# A minibinder for a tetratricopeptide repeat protein from Asteraceae

Target sequence: MDALDDVFLQLPHKQYNTGWVLSQVGKAHFELVDYLEAERAFSNARLASPYSLEGMDIYSTVLYHLMRLSNLAQELISTDRLAPQSWCAMGNCFSMQKDHETALKNFQRAVQLNSRFAYAHTLCGHEYVASEDFENGIKKLPKRPSSRWKTL

Starting binder: PDFNEIAKFLGKGDKREFLRLASKIAKLIMSGDDEYIEEIYELMEEMISLIEEVNPEAADEAYSQLDEIRENGGDLDDYLDLLIIMVEMAIESN

Structure prediction before any mutation:
Amino acid sequence: MDALDDVFLQLPHKQYNTGWVLSQVGKAHFELVDYLEAERAFSNARLASPYSLEGMDIYSTVLYHLMRLSNLAQELISTDRLAPQSWCAMGNCFSMQKDHETALKNFQRAVQLNSRFAYAHTLCGHEYVASEDFENGIKKLPKRPSSRWKTL
Amino acid sequence: PDFNEIAKFLGKGDKREFLRLASKIAKLIMSGDDEYIEEIYELMEEMISLIEEVNPEAADEAYSQLDEIRENGGDLDDYLDLLIIMVEMAIESN
Repeated sequence: MDALDDVFLQLPHKQYNTGWVLSQVGKAHFELVDYLEAERAFSNARLASPYSLEGMDIYSTVLYHLMRLSNLAQELISTDRLAPQSWCAMGNCFSMQKDHETALKNFQRAVQLNSRFAYAHTLCGHEYVASEDFENGIKKLPKRPSSRWKTL
Repeated sequence: PDFNEIAKFLGKGDKREFLRLASKIAKLIMSGDDEYIEEIYELMEEMISLIEEVNPEAADEAYSQLDEIRENGGDLDDYLDLLIIMVEMAIESN
């Protein structure tokens, strides 16, 4: 095989190796039960390395859980549109799609239906912070004191 | 250097931040644009700082490798190689 065939047969090592990293990130998020973050990492791994099977067994399990949430949310709305739980489930679906504005509206609807529903208030807070971090530049925490500078 | 102990001692919040940084760095490298090298360097310093609280020796080695890449005018592939080492380290410590 000539050098041109080697180029076509050797997918860029950068794409394969970034795909591998993102698959490992996805697996680690799955172990932390962070299914949304896991899905995002695996989805990006597939963009980087479309033919790699690294982590795809775990990715399929992540997608199964996310599909189950979507199916549950639709069922709950059909069952009782006045139940706060129905709107929390719908909000979670939109949060997974990164539509934080719509997710917040659904969680706020849950609060309107039962103002003492602490879980719905917590979910509103999480979505509000996610929106605020993006729009207002306000960070959730100052997370990163550089310990490198402590050795002066 | 033996990086085997890192993720064993990270709290869940620090582990989540480590993973967020790794994903962001990987995406910037995947873009293929060298203009992101300074941002990648800074993000890798942040990743290493999470390691430093639990394994200062591994962090010192990682800082040394990071600085060497920058001093030698390293490209995206050089930063990717270090990222792979750091991620392998996080996996193997479990």

Every structure and binding effect described here is a computational prediction, not a measurement.

## Contacts from helix 4

As a result of binder substitutions K15R and I84P, predicted affinity decreases. In helix 1, R15 lies against target L32 just as K15 does. In helix 4, I84 touches target N17 and W20, but P84 reaches only W20, and the binder shifts. Proline lacks a backbone NH and may distort the helix. The starting design remains the parent.

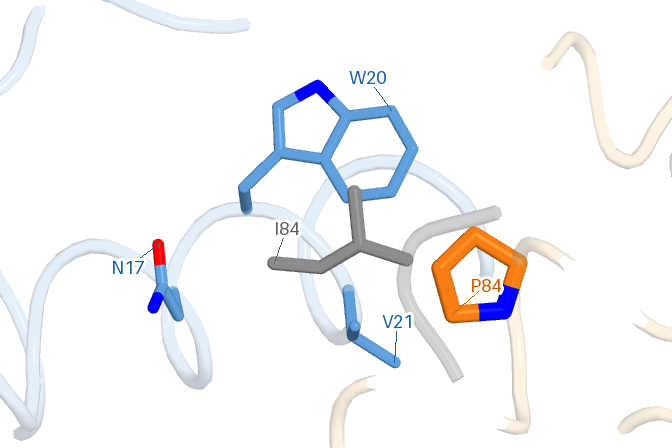
I84P beside target N17, W20 and V21, with the old side chain gray, the new one orange and the target's residues blue. In every panel, a dashed line is a polar contact in that particular model; the discussion ignores those that don't recur across predictions.

What E17H, Y63G and L80F do to modelled binding is weaken it sharply, leaving no reliable complex. Of the original binder residues, only L80 has steady contacts, with target K14, N17 and T18. A rigid ring may fit poorly there, though glycine could also destabilize helix 3. The parent is kept.

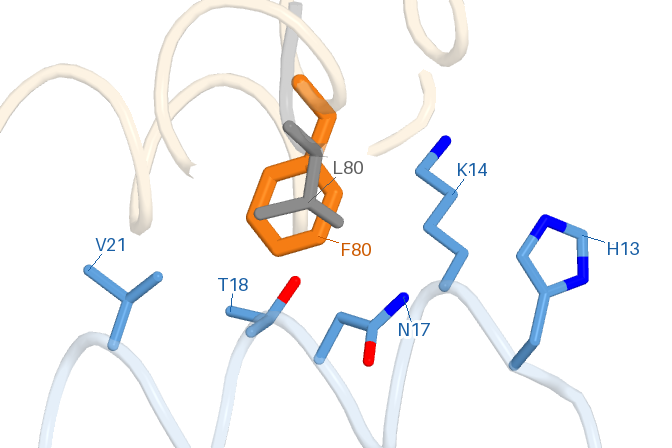
L80F with target K14, N17 and T18.

## The second half of helix 1

Variant S23A/M30Q/A90M is annotated as affinity-enhancing in the prediction and becomes the parent. Like the serine before it, A23 grazes target L22 and V25, while position 90 has no lasting contact with either side chain. Q30 keeps methionine's contacts with target T18 and A48, adding an amide that could suit the threonine hydroxyl. The binder repositions, and its K27 meets target N44. The gain cannot be assigned to one substitution.

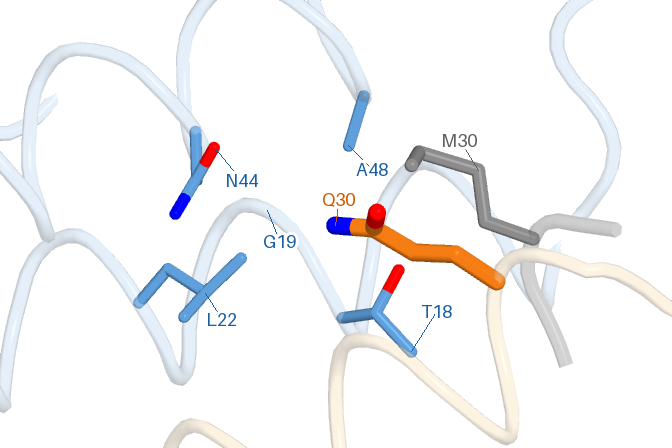
M30Q near target T18, N44 and A48.

As a result of A22W, L43F and E45Q, computed affinity falls steeply, and no dependable binding mode emerges. The parent's A22 just brushes target V21 and V25, probably leaving too little room for tryptophan. E45Q also removes the charge that pairs with target R144, while L43 has no regular target partner. None is retained.

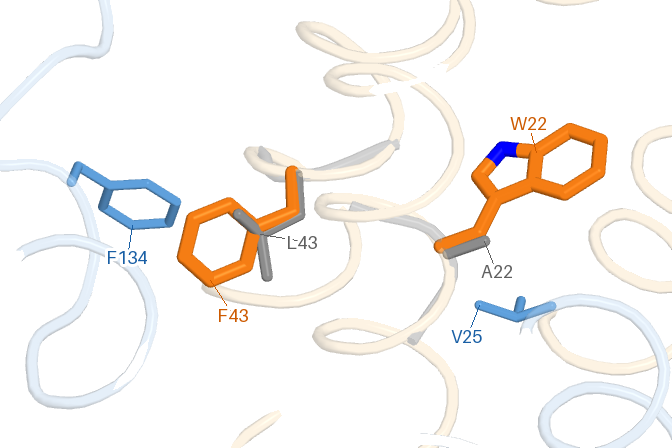
A22W and L43F laid onto the parent's pose, with target V25 and F134.

What Q30L and D60E do to predicted binding is leave it roughly as is, so the parent stands. In a shifted complex, binder L30 touches target Q15 as well as T18 and A48. In helix 3, E60 loses the salt bridge that D60 makes with target R148. The two effects may cancel, or both may be small.

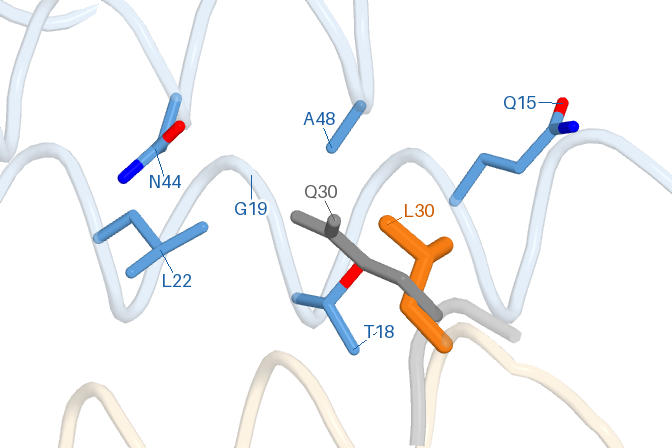
Q30L with target Q15, T18 and A48.

Variant I29T/L43V/I84M is annotated as strongly affinity-lowering, with no trustworthy complex predicted. The parent's I29 rests against target K14 and T18, and its I84 against target N17. Threonine offers less nonpolar surface and methionine is more flexible, so both contacts may loosen. L43V could also disturb the binder's own packing. All three are discarded.

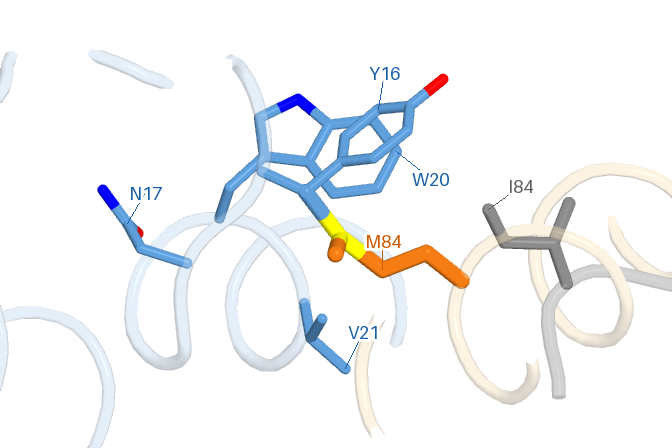
I84M beside target N17 and W20.

As a result of I29W and E52D, expected affinity drops greatly, and the binder finds no convincing placement. Tryptophan may be too large for the spot that I29 fills against target K14 and T18. In helix 2, E52 touches target P145 and pairs with target R148, which the shorter aspartate may not reach. The parent is unchanged.

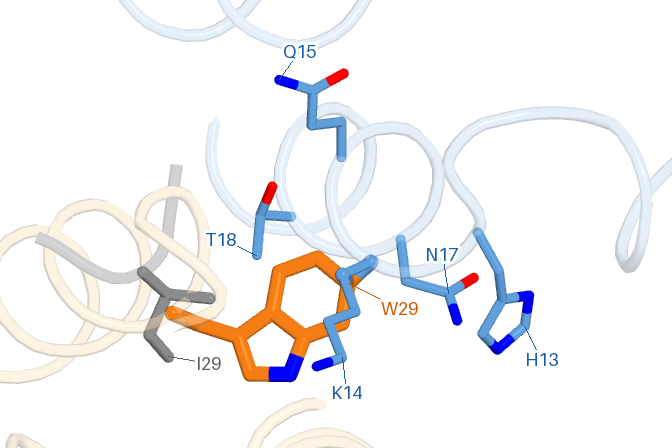
I29W with target K14 and T18.

## Binder position 19

What L19R and K24A do to computed binding is weaken it severely, and no credible complex forms. Binder K24 has no persistent contact, whereas L19 sits against target V25, A28 and H29. A charged side chain on this largely nonpolar patch is the likelier cause. Neither substitution is kept.

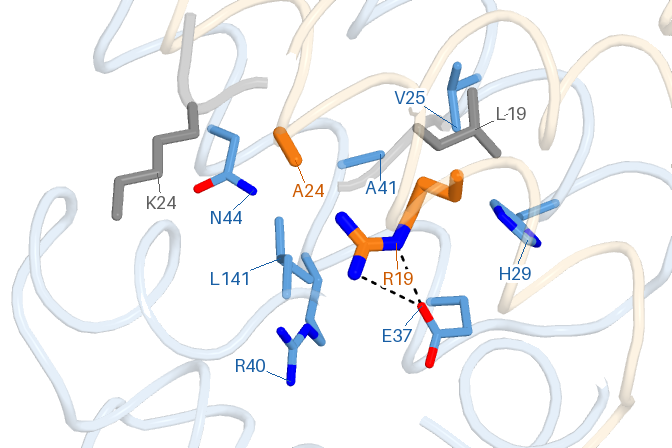
L19R and K24A, with target residues including V25, H29 and N44.

Variant L19E/E52D is annotated as strongly affinity-lowering in the model, again without a reliable placement, and is set aside. The opposite charge fares no better against target V25, A28 and H29, plausibly because burying either charge is costly. E52D may contribute by disturbing the salt bridge to target R148.

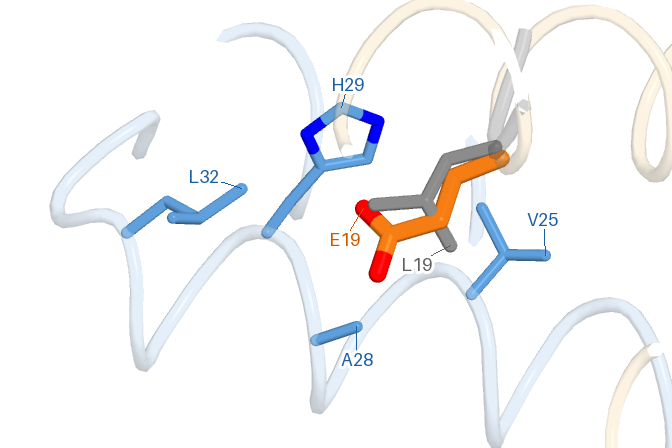
L19E laid onto the parent's pose, with target V25, A28 and H29.

As a result of L19Y, L50M and I84L, predicted affinity decreases markedly, and the parent stays. Binder Y19 keeps target V25 and A28 but loses H29. L84 touches target W20 as well as N17, and position 50 stays out of steady contact. The binder moves, settling its A23 against target V25. These contacts do not explain so large a loss, though position 19 may need leucine's shape as well as its hydrophobicity.

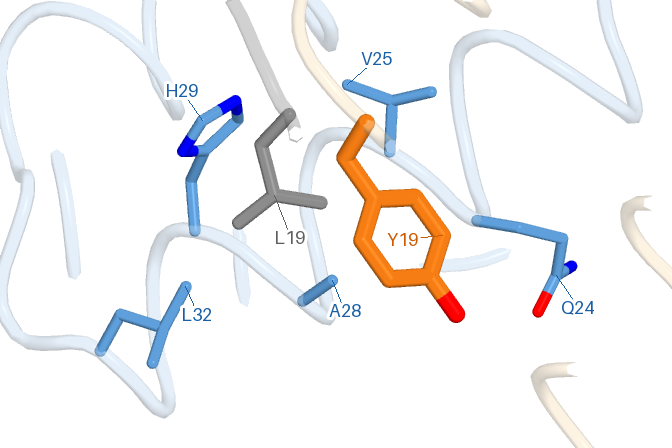
L19Y with target V25, A28 and H29.

## Around target K14, T18 and V21

What E17A, Q30R and D77N do to modelled binding is weaken it greatly, so all are dropped. Binder position 17 has no steady contact before or after, and R30 still touches target T18 and A48 in a shifted complex. In helix 4, N77 stays against target K14 but cannot form the salt bridge that D77 does. Losing that bridge while adding positive charge nearby may explain the decline.

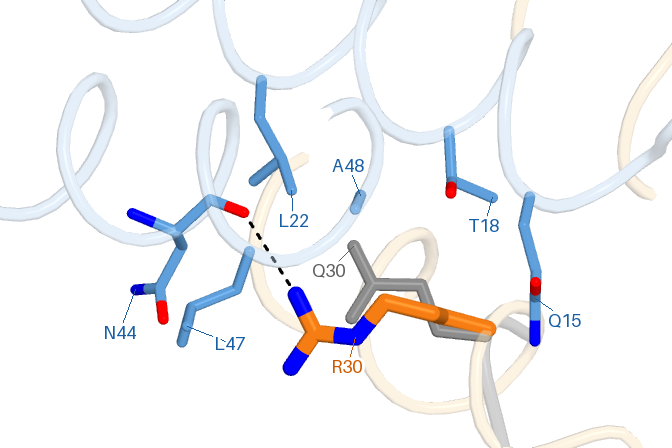
Q30R near target T18 and A48, with the parent binder laid onto the new pose.

Variant A22E/L80T/I84A is annotated as strongly affinity-lowering, with no dependable predicted complex. Binder T80 and A84 offer less nonpolar surface to the target's K14, N17 and T18, while E22 would bring a charge beside target V21 and V25. Any of these could be costly, and the parent is kept.

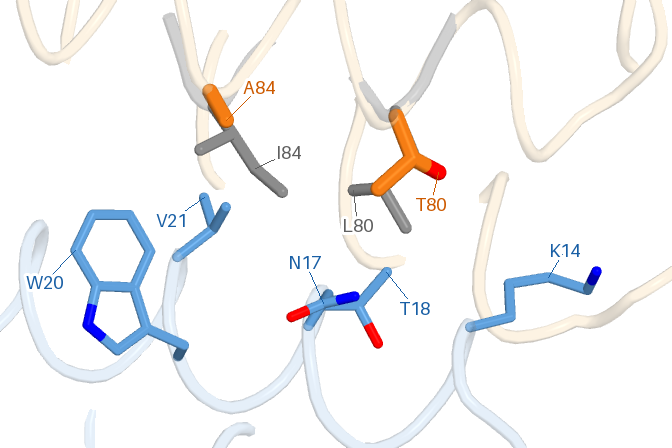
L80T and I84A laid onto the parent's pose, with target K14, N17, T18 and W20.

As a result of A26F and E52M, computed affinity falls sharply, and no convincing complex remains. The parent's A26 nestles against target T18, V21 and L22, where a phenyl ring probably cannot fit. Methionine also gives up the charge that binder E52 offers target R148. Neither is carried forward.

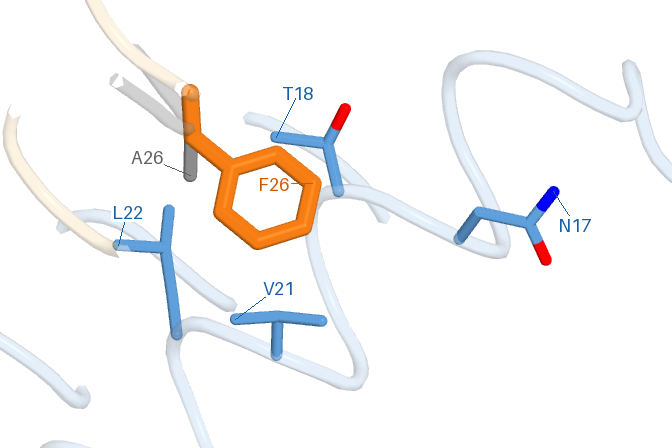
A26F with target T18, V21 and L22.

What E52G and V87I do to predicted binding is leave it about the same, and the parent stands. The binder shifts, but its I87 keeps valine's contacts with target W20 and Q24. Binder G52 loses both target P145 and R148. Unless isoleucine compensates, those contacts matter little, which points to the accompanying substitutions at 19, 26 and 29 as the main causes of the earlier losses.

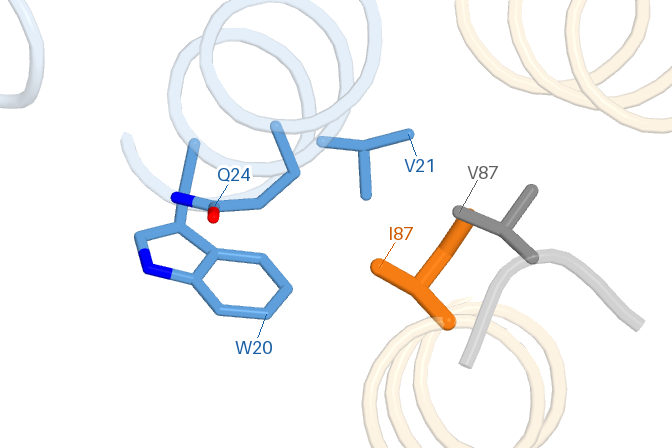
V87I with target W20 and Q24.

## The loops near the binder's N-terminus

Variant D2G/G11R is annotated as affinity-enhancing in the prediction and becomes the parent. Binder G2 lightly touches target A28 and E31, where D2 has no steady contact, and position 11 has none in either form. As the binder shifts, its F3 settles on target A28 and makes a backbone hydrogen bond to target E31. Binder K12, R16 and K27 lose their packing against target L32, D34 and N44, respectively. Removing a negative charge near target E31 may let the flexible terminus approach, though a contribution from G11R cannot be excluded.

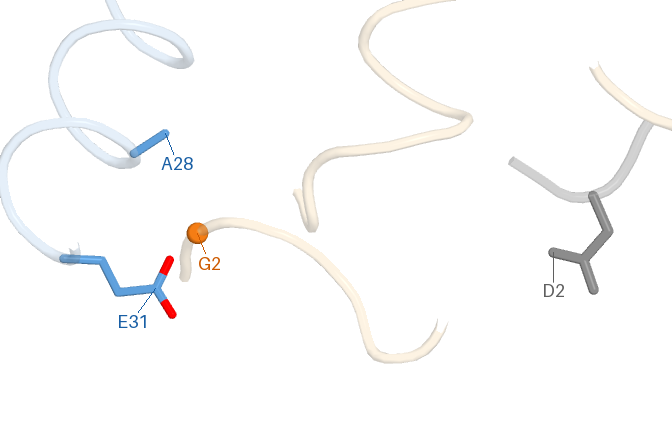
D2G near target A28 and E31, with the previous parent laid onto the new pose.

## What the target wants

The best design overall carries D2G, G11R, S23A, M30Q and A90M. It has a confidently modelled interface and is predicted to bind far better than the starting design.

Final binder: PGFNEIAKFLRKGDKREFLRLAAKIAKLIQSGDDEYIEEIYELMEEMISLIEEVNPEAADEAYSQLDEIRENGGDLDDYLDLLIIMVEMMIESN

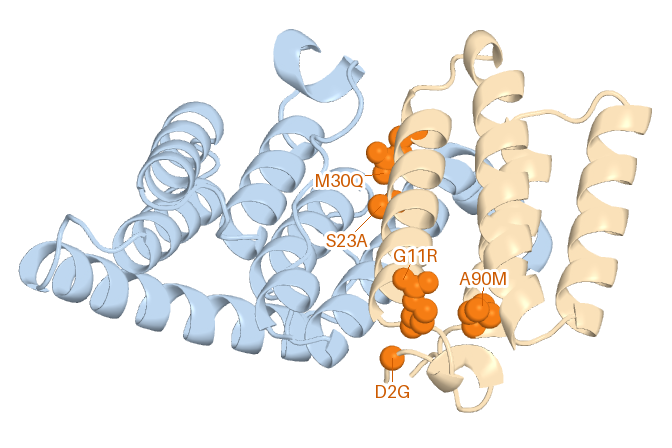
The whole final complex, with the target pale blue, the binder pale orange and side chains that differ from the start as orange spheres.

The predictions favor an interface carried by binder helices 1 and 4, although substitutions always come in groups, so each preference is an inference. Medium-sized aliphatic side chains suit the center: L19 on target V25, A28 and H29; I29 and L80 around target K14 and T18; L83 on target V21; I84 on target N17 and W20; and valine or isoleucine at 87 on target W20 and Q24. Binder positions 22 and 26 appear to need small residues such as alanine.

At the edges, the best design's Q30 forms a hydrogen bond to target T18, though leucine seems tolerated there. Its R16 retains a salt bridge to target D34, K15 touches target L32, and E88 touches target W20. Glycine at binder position 2 appears to let F3 reach target A28 and E31, and an acid at 77 seems worth keeping for target K14.

The predictions argue against charge or tyrosine at binder position 19, bulky rings at 22, 26, 29 or 80, smaller side chains at 29, 80 or 84, and proline within helix 4.